# Mutations in a minibinder against flagellar protein FlgN

The target is flagellar protein FlgN from Hydrogenimonas.

Target sequence: MRMLKEYLDKAIEALNRLIELTQMDIDDIKVAKHPEMFERVKEKEEMIEKFESHKALIDREILKIAQAKPGSSLEDLLDEEMQERLAQLRTKLEELQEINRHYARFVITVGEFYNELYEEMFPVEKDGYTGRNTKLAALIEVRV

Starting binder sequence: MSLEDLFPDDDAYDAFLDAQFDAYLETLGDQPELRDAYRRQYRRPRELTDDFLASFDGRPPRR

Co-folded model of the target and the binder:
């Protein structure tokens, strides 16, 4: 039970950090600056691995507890603090899912806006070339 | 009614977002490192939540 509490806390901590990192990604798009983008991708991936490893430990501990008292429900096996932490874990997963969807929508929307502005300033012939590539690359300061 | 309400479930909506995001990345031209970084920023957390929310519901992962 004590190890389960620690594993839950670590898993929740990783999700909180992932939420923070995703908000930073959103904020960077707003100011058209991505100096830390590649480092942030690495940190996000480290937090994903941290979550995955601790989730595996959580599942093993719950299985051990359930096997020690066959036929008992998890509500009977886990105290209120552990039940609250499991609910918190699910809530944080849902929060991460929503902010990540917001990130995707925001990237798509910002690209559409700047592509439209670029076409007004620099009219482009309709021959299959898309100004989106040029405009977004300029916003994120990527050199080709 | 939100755009999400046009889809039969969250899986269909997420597949739509994936396709739109990937289509957008293809407009970035020949910048493979940048496209990869954007894809990883979105897809890695999306896959995490897919796998582990499905686990809470007793469903198999979509991947």
């Amino acid at each position: 039970m004590r190890m389960l509490k620690e594993y839950l806390d670590k898993a929740i901590e990783a999700l909180n950090r992932l939420i923070e990192l995703t908000q930073m990604d959103i904020d960077d798009i707003k100011v058209a600056k991505h100096p830390e983008m590649f480092e942030r991708v690495k940190e996000k991936e480290e937090m994903i691995e941290k979550f995955e490893s601790h989730k595996a430990l959580i599942d093993r501990e719950i299985l051990k507890i359930a096997q020690a008292k066959p036929g008992s429900s998890l509500e009977d096996l886990l105290d209120e603090e552990m039940q609250e932490r499991l609910a918190q874990l699910r809530t944080k997963l849902e929060e991460l899912q929503e902010i990540n969807r917001h990130y995707a929508r925001f990237v798509i929307t910002v690209g559409e806006f700047y592509n439209e502005l670029y076409e007004e300033m620099f009219p482009v012939e309709k021959d299959g070339y898309t100004g989106r590539n040029t405009k977004l690359a300029a916003l994120i300061e990527v050199r080709v | 009614m939100s755009l999400e309400d046009l889809f039969p479930d969250d899986d269909a909506y997420d597949a739509f977002l994936d396709a739109q995001f990937d289509a957008y990345l293809e407009t970035l031209g020949d910048q493979p490192e940048l496209r990869d970084a954007y894809r990883r920023q979105y897809r890695r957390p999306r896959e995490l939540t897919d796998d582990f929310l499905a686990s809470f519901d007793g469903r198999p992962p979509r991947r």

All structures and binding effects described here are inferred by computation, not observed in experiments.

## Design 1: L28S, R46T

Binder loop residue L28 has no stable target contact, and R46 in helix 2 only grazes target N100. When L28S and R46T are modeled together, they appear to impair binding severely. The binder can no longer be placed reliably, which the sparse original contacts do not explain. The starting binder remains the parent sequence.

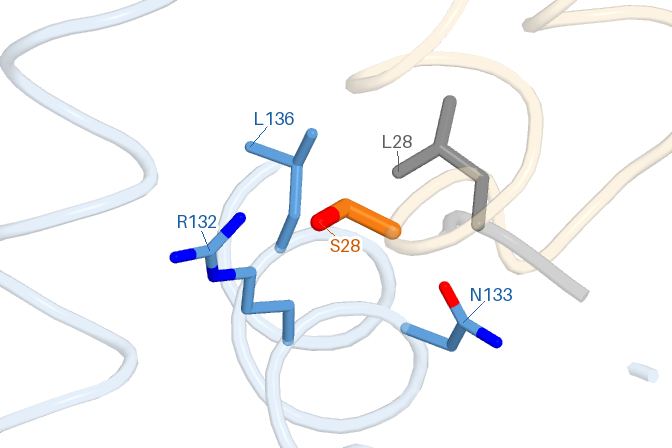
L28S overlaid on the parent's pose near target R132, N133 and L136, with the old side chain gray, the new one orange and target residues blue. Each close-up shows one of several predicted models, with close polar atoms joined by dashes; the description keeps to bonds found in a majority of the models.

## Design 2: Q20E, F52Y

Binder Q20 in helix 1 brushes target I108, while F52 in helix 2 lies against target F51, E52, K55 and L93. In predicted binding, Q20E with F52Y is superior to the parent sequence, and both are carried forward. E20 now rests on target I108, and Y52 keeps the same neighbors. Tyrosine may suit this partly charged patch, although either mutation could supply the gain.

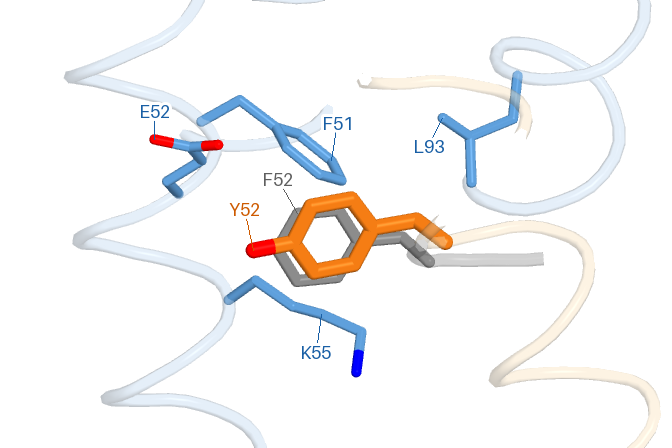
F52Y with target F51, E52, K55 and L93.

## Design 3: F16L, E20G, A37M

Binder F16 has no steady partner, E20 contacts target I108, and A37 sits against target M37 and F38. The computed outcome of F16L, E20G and A37M is a loss of binding. L16 reaches target K135 and L139, and the methionine keeps alanine's partners, but G20 scarcely meets the target. Glycine may also destabilize helix 1.

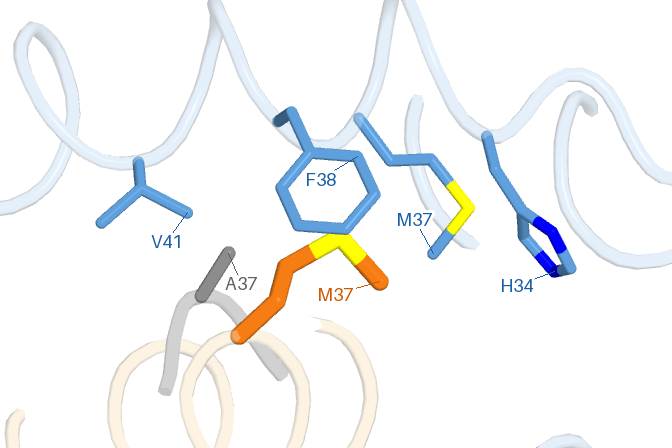
A37M with target H34, M37, F38 and V41.

## Design 4: F21I, R44H

Binder F21 covers target Y103, A104 and V107, and R44 forms a salt bridge with target E45. In the model, F21I with R44H seems to hurt binding greatly. I21 no longer reaches target Y103, while H44 touches target E45 and I48 without a salt bridge. Reduced aromatic packing and the poorer fit of histidine are both possible causes.

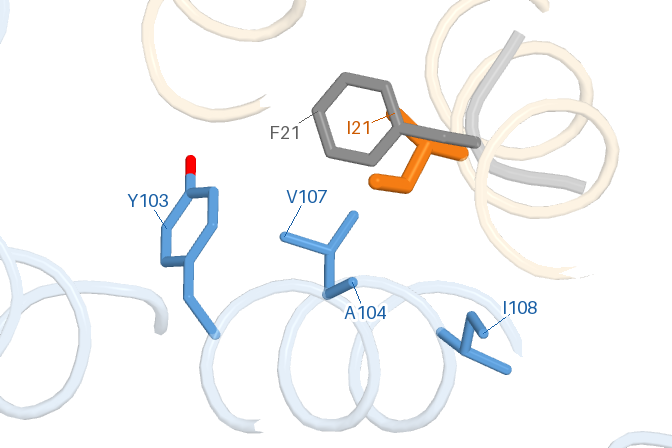
F21I with target Y103, A104, V107 and I108.

## Design 5: F16P, L17F, R40E

Binder F16 lacks a lasting contact, L17 leans on target R101, and R40 touches target V41 and pairs with E45. The modeled combination of F16P, L17F and R40E appears to impair binding. F17 spreads over target R101, A104 and R105, but binder D10 and Y13 lose their bonds to those arginines. Proline may distort helix 1, and E40 probably repels nearby target E45.

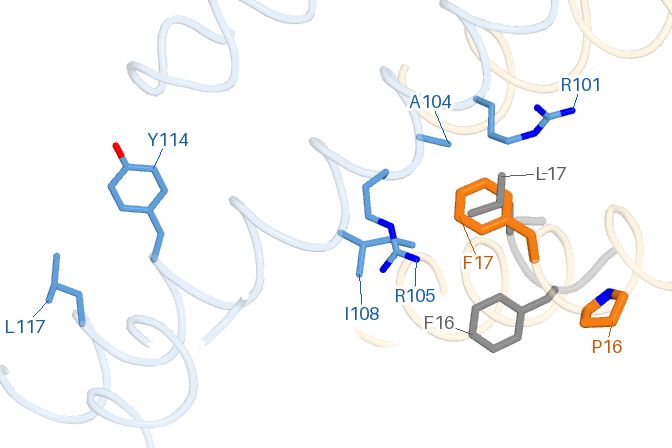
L17F and F16P with target R101, A104, R105, I108, Y114 and L117.

## Design 6: E4K, Q41F, L48Y

Binder loop residue E4 lies near target E98. In helix 2, Q41 hydrogen-bonds to target D25, K44 and Y103, and L48 fits against target I48, F51 and E52. E4K, Q41F and L48Y are predicted to make the binder far inferior to the parent sequence. K4 meets another like charge, target R101; F41 loses the bonds to target D25 and Y103; and Y48 leaves target I48. The rings may be too bulky to let helix 2 seat well.

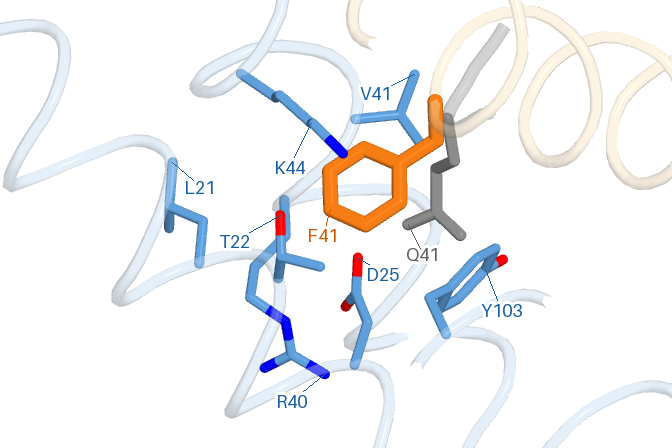
Q41F with target L21, T22, D25, R40, V41, K44 and Y103.

## Design 7: E4Q, Q41S

Binder E4 faces the like charge of target E98, and Q41 supplements its hydrogen bonds by contacting target M37, V41 and Y103. The expected outcome of E4Q with Q41S is a gain in binding, and both enter the parent sequence. S41 hydrogen-bonds to target D25, K44 and Y103, and binder E20 gains a salt bridge with target K135. Serine plausibly satisfies the polar site with less bulk, while neutral Q4 removes a possible repulsion.

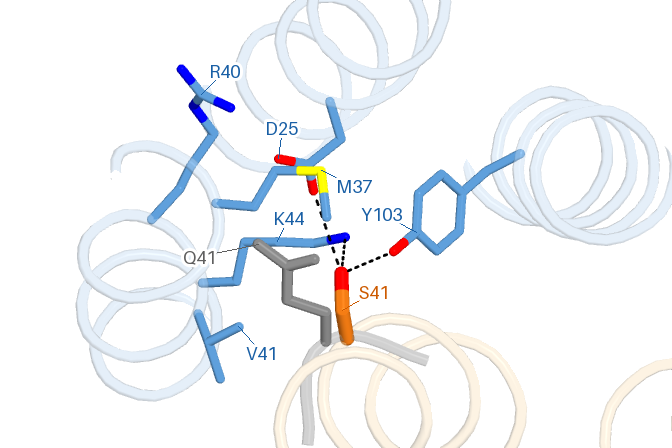
Q41S with target D25, M37, R40, V41, K44 and Y103.

## Design 8: D10L, L48M, F56W

Binder D10 pairs with target R101, L48 contacts target I48, F51 and E52, and F56 covers target L89, R90 and L93. Together, D10L, L48M and F56W seem not to matter for predicted binding and are not retained. L10 lies against target R101, M48 keeps target I48 and F51, and W56 adds target L86. Hydrophobic contact may offset the lost salt bridge.

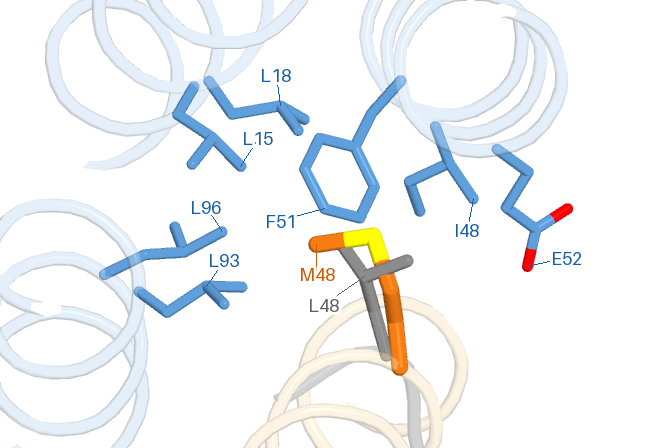
L48M with target L15, L18, I48, F51, E52, L93 and L96.

## Design 9: S41R, Y52F

Binder S41 bonds to target D25, K44 and Y103, and Y52 rests on target F51, E52, K55 and L93. Modeling S41R with Y52F suggests weaker binding. R41 forms a salt bridge with target D25 but approaches target R40, while F52 keeps tyrosine's partners. Repulsion or crowding may outweigh the new bridge, and the missing tyrosine hydroxyl could contribute.

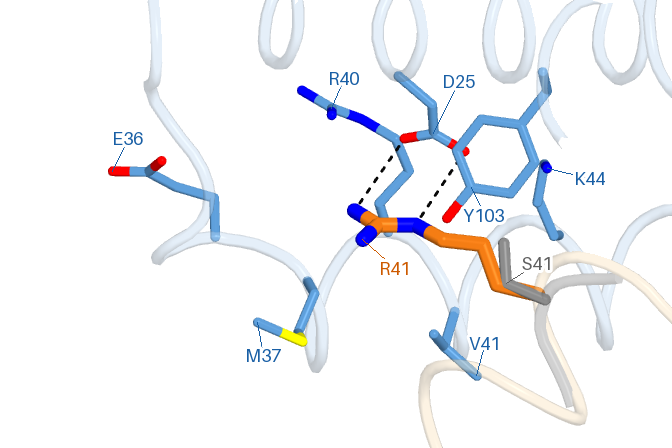
S41R with target D25, E36, M37, R40, V41, K44 and Y103.

## Design 10: Y24A, R40I

Binder Y24 in helix 1 lies over target V107 and G111, and R40 engages target V41 and E45. Y24A with R40I leaves computed binding on par with the parent sequence, which is kept. A24 still touches target V107, and I40 contacts target V41 and E45. Neither the ring nor the salt bridge appears essential.

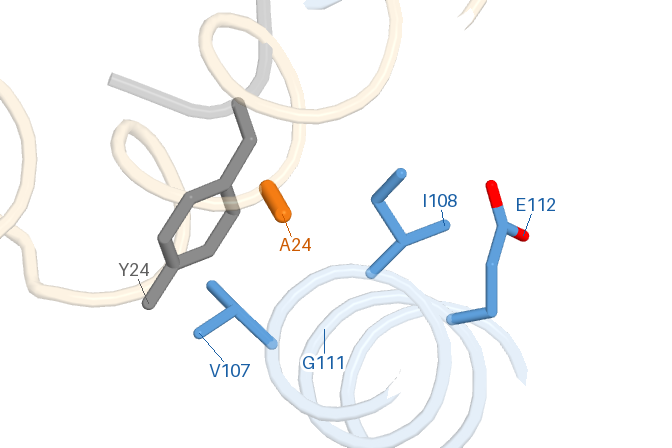
Y24A with target V107, I108, G111 and E112.

## Design 11: F16M, L48R

In the current parent sequence, F16 touches target L139, and L48 sits on target I48, F51 and E52. The predicted result of F16M with L48R is a loss of binding. M16 has no stable partner, and R48 gives up the packing for a salt bridge with target E52. A charge pair seems a poor substitute for hydrophobic contact here.

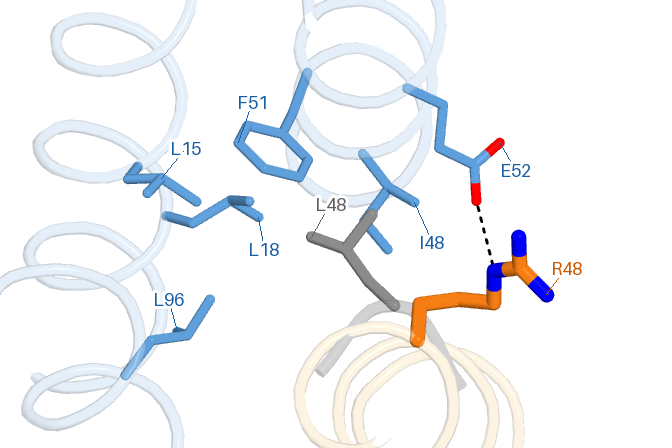
L48R with target L15, L18, I48, F51, E52 and L96.

## Design 12: S41E, R44K, L53V

Binder S41 bonds to target D25, R44 engages target E45 and I48, and L53 contacts target L93, E94 and Q97. S41E, R44K and L53V seem to hurt modeled binding badly. E41 pairs with target K44 but lies close to acidic target D25. The new lysine loses the bridge to target E45, and V53 has no steady contact. Repulsion and lost packing probably add up.

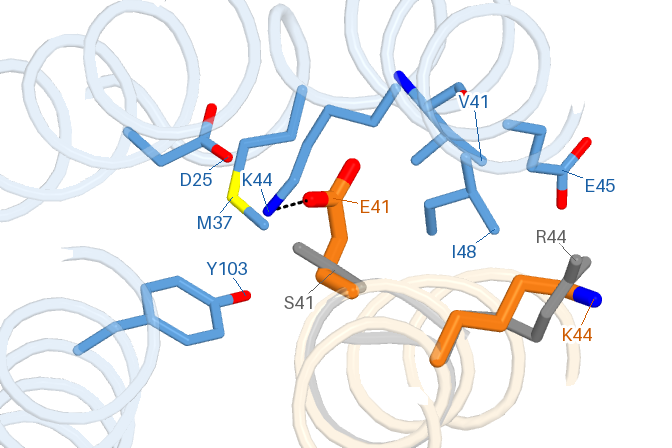
S41E and R44K with target D25, M37, V41, K44, E45, I48 and Y103.

## Design 13: D14N, Y24D

In binder helix 1, D14 pairs with target R101, and Y24 covers target V107 and G111. As modeled, D14N with Y24D appears to weaken binding sharply. N14 keeps only a hydrogen bond to target R101, while D24 touches target I108 and pairs with K135. Since alanine is tolerated at position 24 in design 10, a charge beside a nonpolar surface or the lost D14 bridge is a likelier cause than the missing ring.

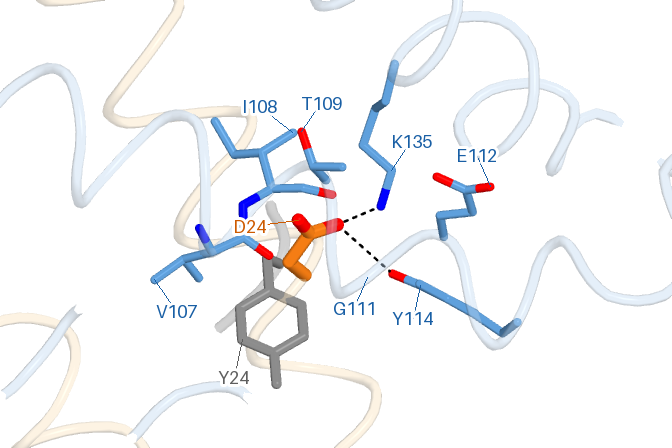
Y24D with target V107, I108, T109, G111, E112, Y114 and K135.

## Design 14: S41W, Y52F

Binder S41 occupies the polar site at target D25, K44 and Y103, and Y52 meets target F51, E52, K55 and L93. S41W with Y52F is expected to bind far less well than the parent sequence. The binder shifts: W41 contacts target L18, K44, I48 and Y103 without serine's hydrogen bonds, and F52 moves toward target L89 and R90. Tryptophan's bulk probably drives the shift, since Y52F keeps its contacts in design 9.

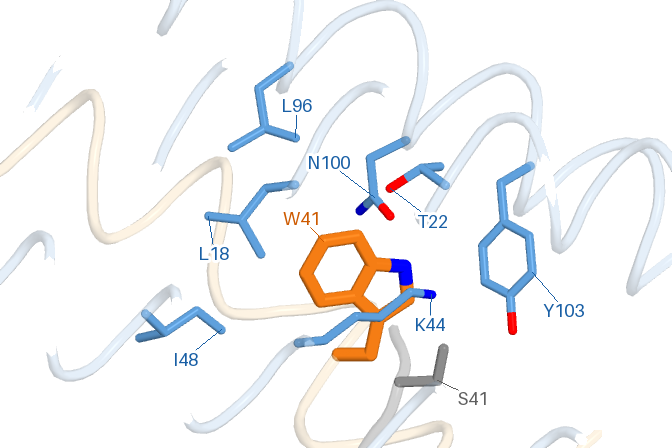
S41W with target L18, T22, K44, I48, L96, N100 and Y103.

## Design 15: R44P, D50S, S55E

Binder R44 pairs with target E45 and touches I48, whereas D50 and S55, further along helix 2, have no steady partners. The computed outcome of R44P, D50S and S55E is a gain in binding, and all are carried forward. P44 stays on target I48, S50 grazes target Q97, and E55 pairs with target K55 despite nearby target D59. Binder P45 also reaches target L96, and Y52 hydrogen-bonds to target E52. These additions may outweigh the salt bridges lost at binder positions 20 and 44.

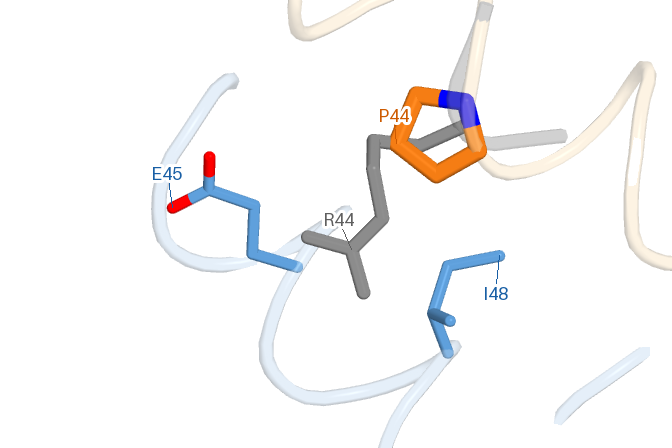
R44P with target E45 and I48.

## Design 16: R40W, L48Y, T49N

Binder R40 pairs with target E45, L48 contacts target I48 and F51, and T49 nestles among target L93, L96 and Q97. R40W, L48Y and T49N seem highly damaging to predicted binding. The binder changes position, with W40 lying on target V41 and E45, Y48 leaving target I48 for L93, and N49 nearly out of contact. As in design 6, tyrosine may fit poorly at position 48, though it is never tested alone.

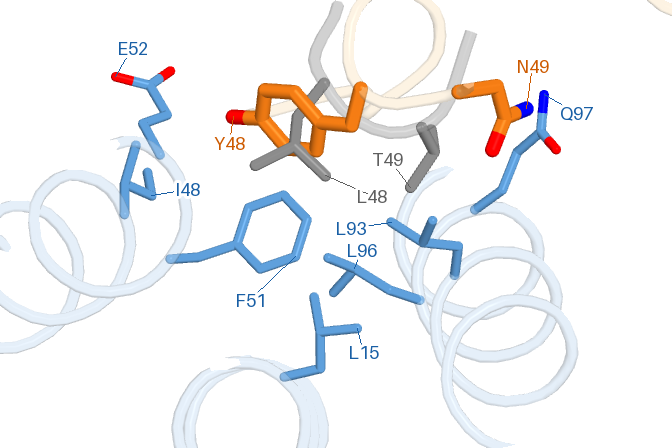
L48Y and T49N with target L15, I48, F51, E52, L93, L96 and Q97.

## Design 17: S41N, D57E

Binder S41 now touches target Y103 and shares a backbone hydrogen bond with target K44, while D57 pairs with target R90. Modeled together, S41N and D57E appear to leave binding unaffected, and the parent sequence stands. N41 reproduces serine's contacts, and E57 only brushes target R90. Another small polar residue thus seems acceptable at position 41.

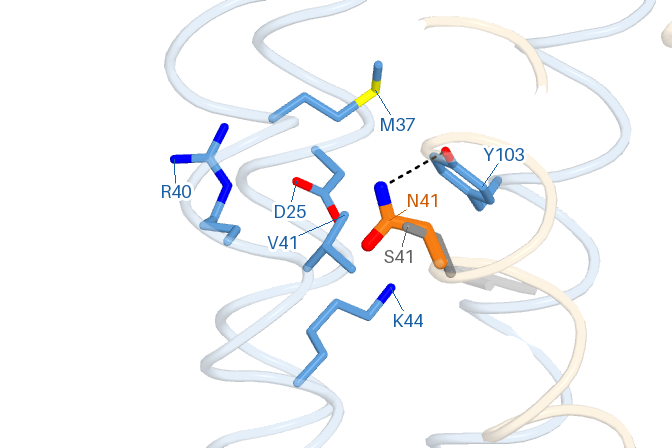
S41N with target D25, M37, R40, V41, K44 and Y103.

## Design 18: L17E, Y38W

Binder L17 rests on target R101 and A104, and Y38 on target M37 and V107. In predicted binding, L17E with Y38W is inferior to the parent sequence. E17 gains a salt bridge with target R105, and W38 adds target I29, H34 and F38. However, binder Y13 loses its bond to target R105, and Y42 its packing on target N100 and Y103, so the new contacts may displace more useful ones.

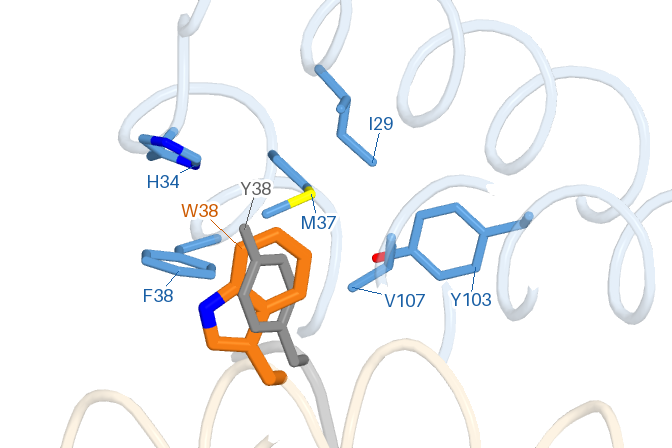
Y38W with target I29, H34, M37, F38, Y103 and V107.

## Final sequence and interface preferences

Design 15 is the best overall, carrying E4Q, Q20E, Q41S, R44P, D50S, F52Y and S55E. It is predicted to bind far better than the starting binder, with a confidently modeled interface.

Final binder sequence: MSLQDLFPDDDAYDAFLDAEFDAYLETLGDQPELRDAYRRSYRPPRELTSDYLAEFDGRPPRR

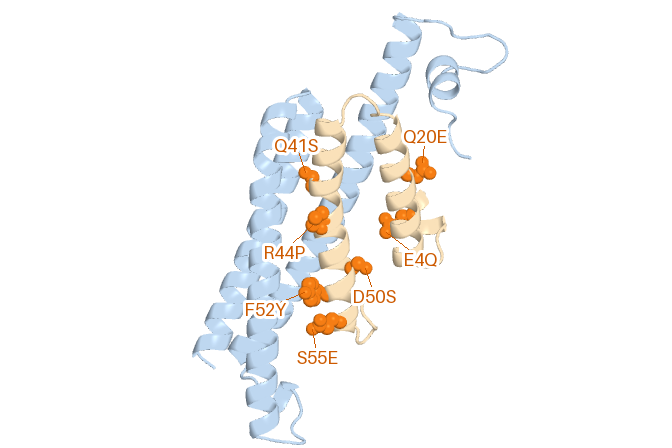
The final complex, with the target pale blue, the binder pale orange and side chains that differ from the start shown as orange spheres.

Because the mutations come in groups, preferences at single positions are inferences. In binder helix 1, the predictions favor acidic D14 opposite target R101, with hydrophobic L17 and aromatic F21 on the surface around target A104. In helix 2, they favor serine or asparagine at position 41, Y42 against target N100 and Y103, and P44 and P45 on target I48. Leucine or methionine at position 48, followed by T49, Y52, L53 and an aromatic residue at 56, covers the patch around target F51 and L93, with E55 pairing with target K55 at its edge.

The predictions disfavor aromatic or charged residues at binder position 41, tyrosine or arginine at 48, and a shorter side chain at 53. Designs with acidic residues at 17, 24 or 40, with proline or glycine within helix 1, or with L28S and R46T together also fare worse. Overall, they favor preserving hydrophobic packing and a compact polar residue at 41 over gaining a salt bridge at the expense of either.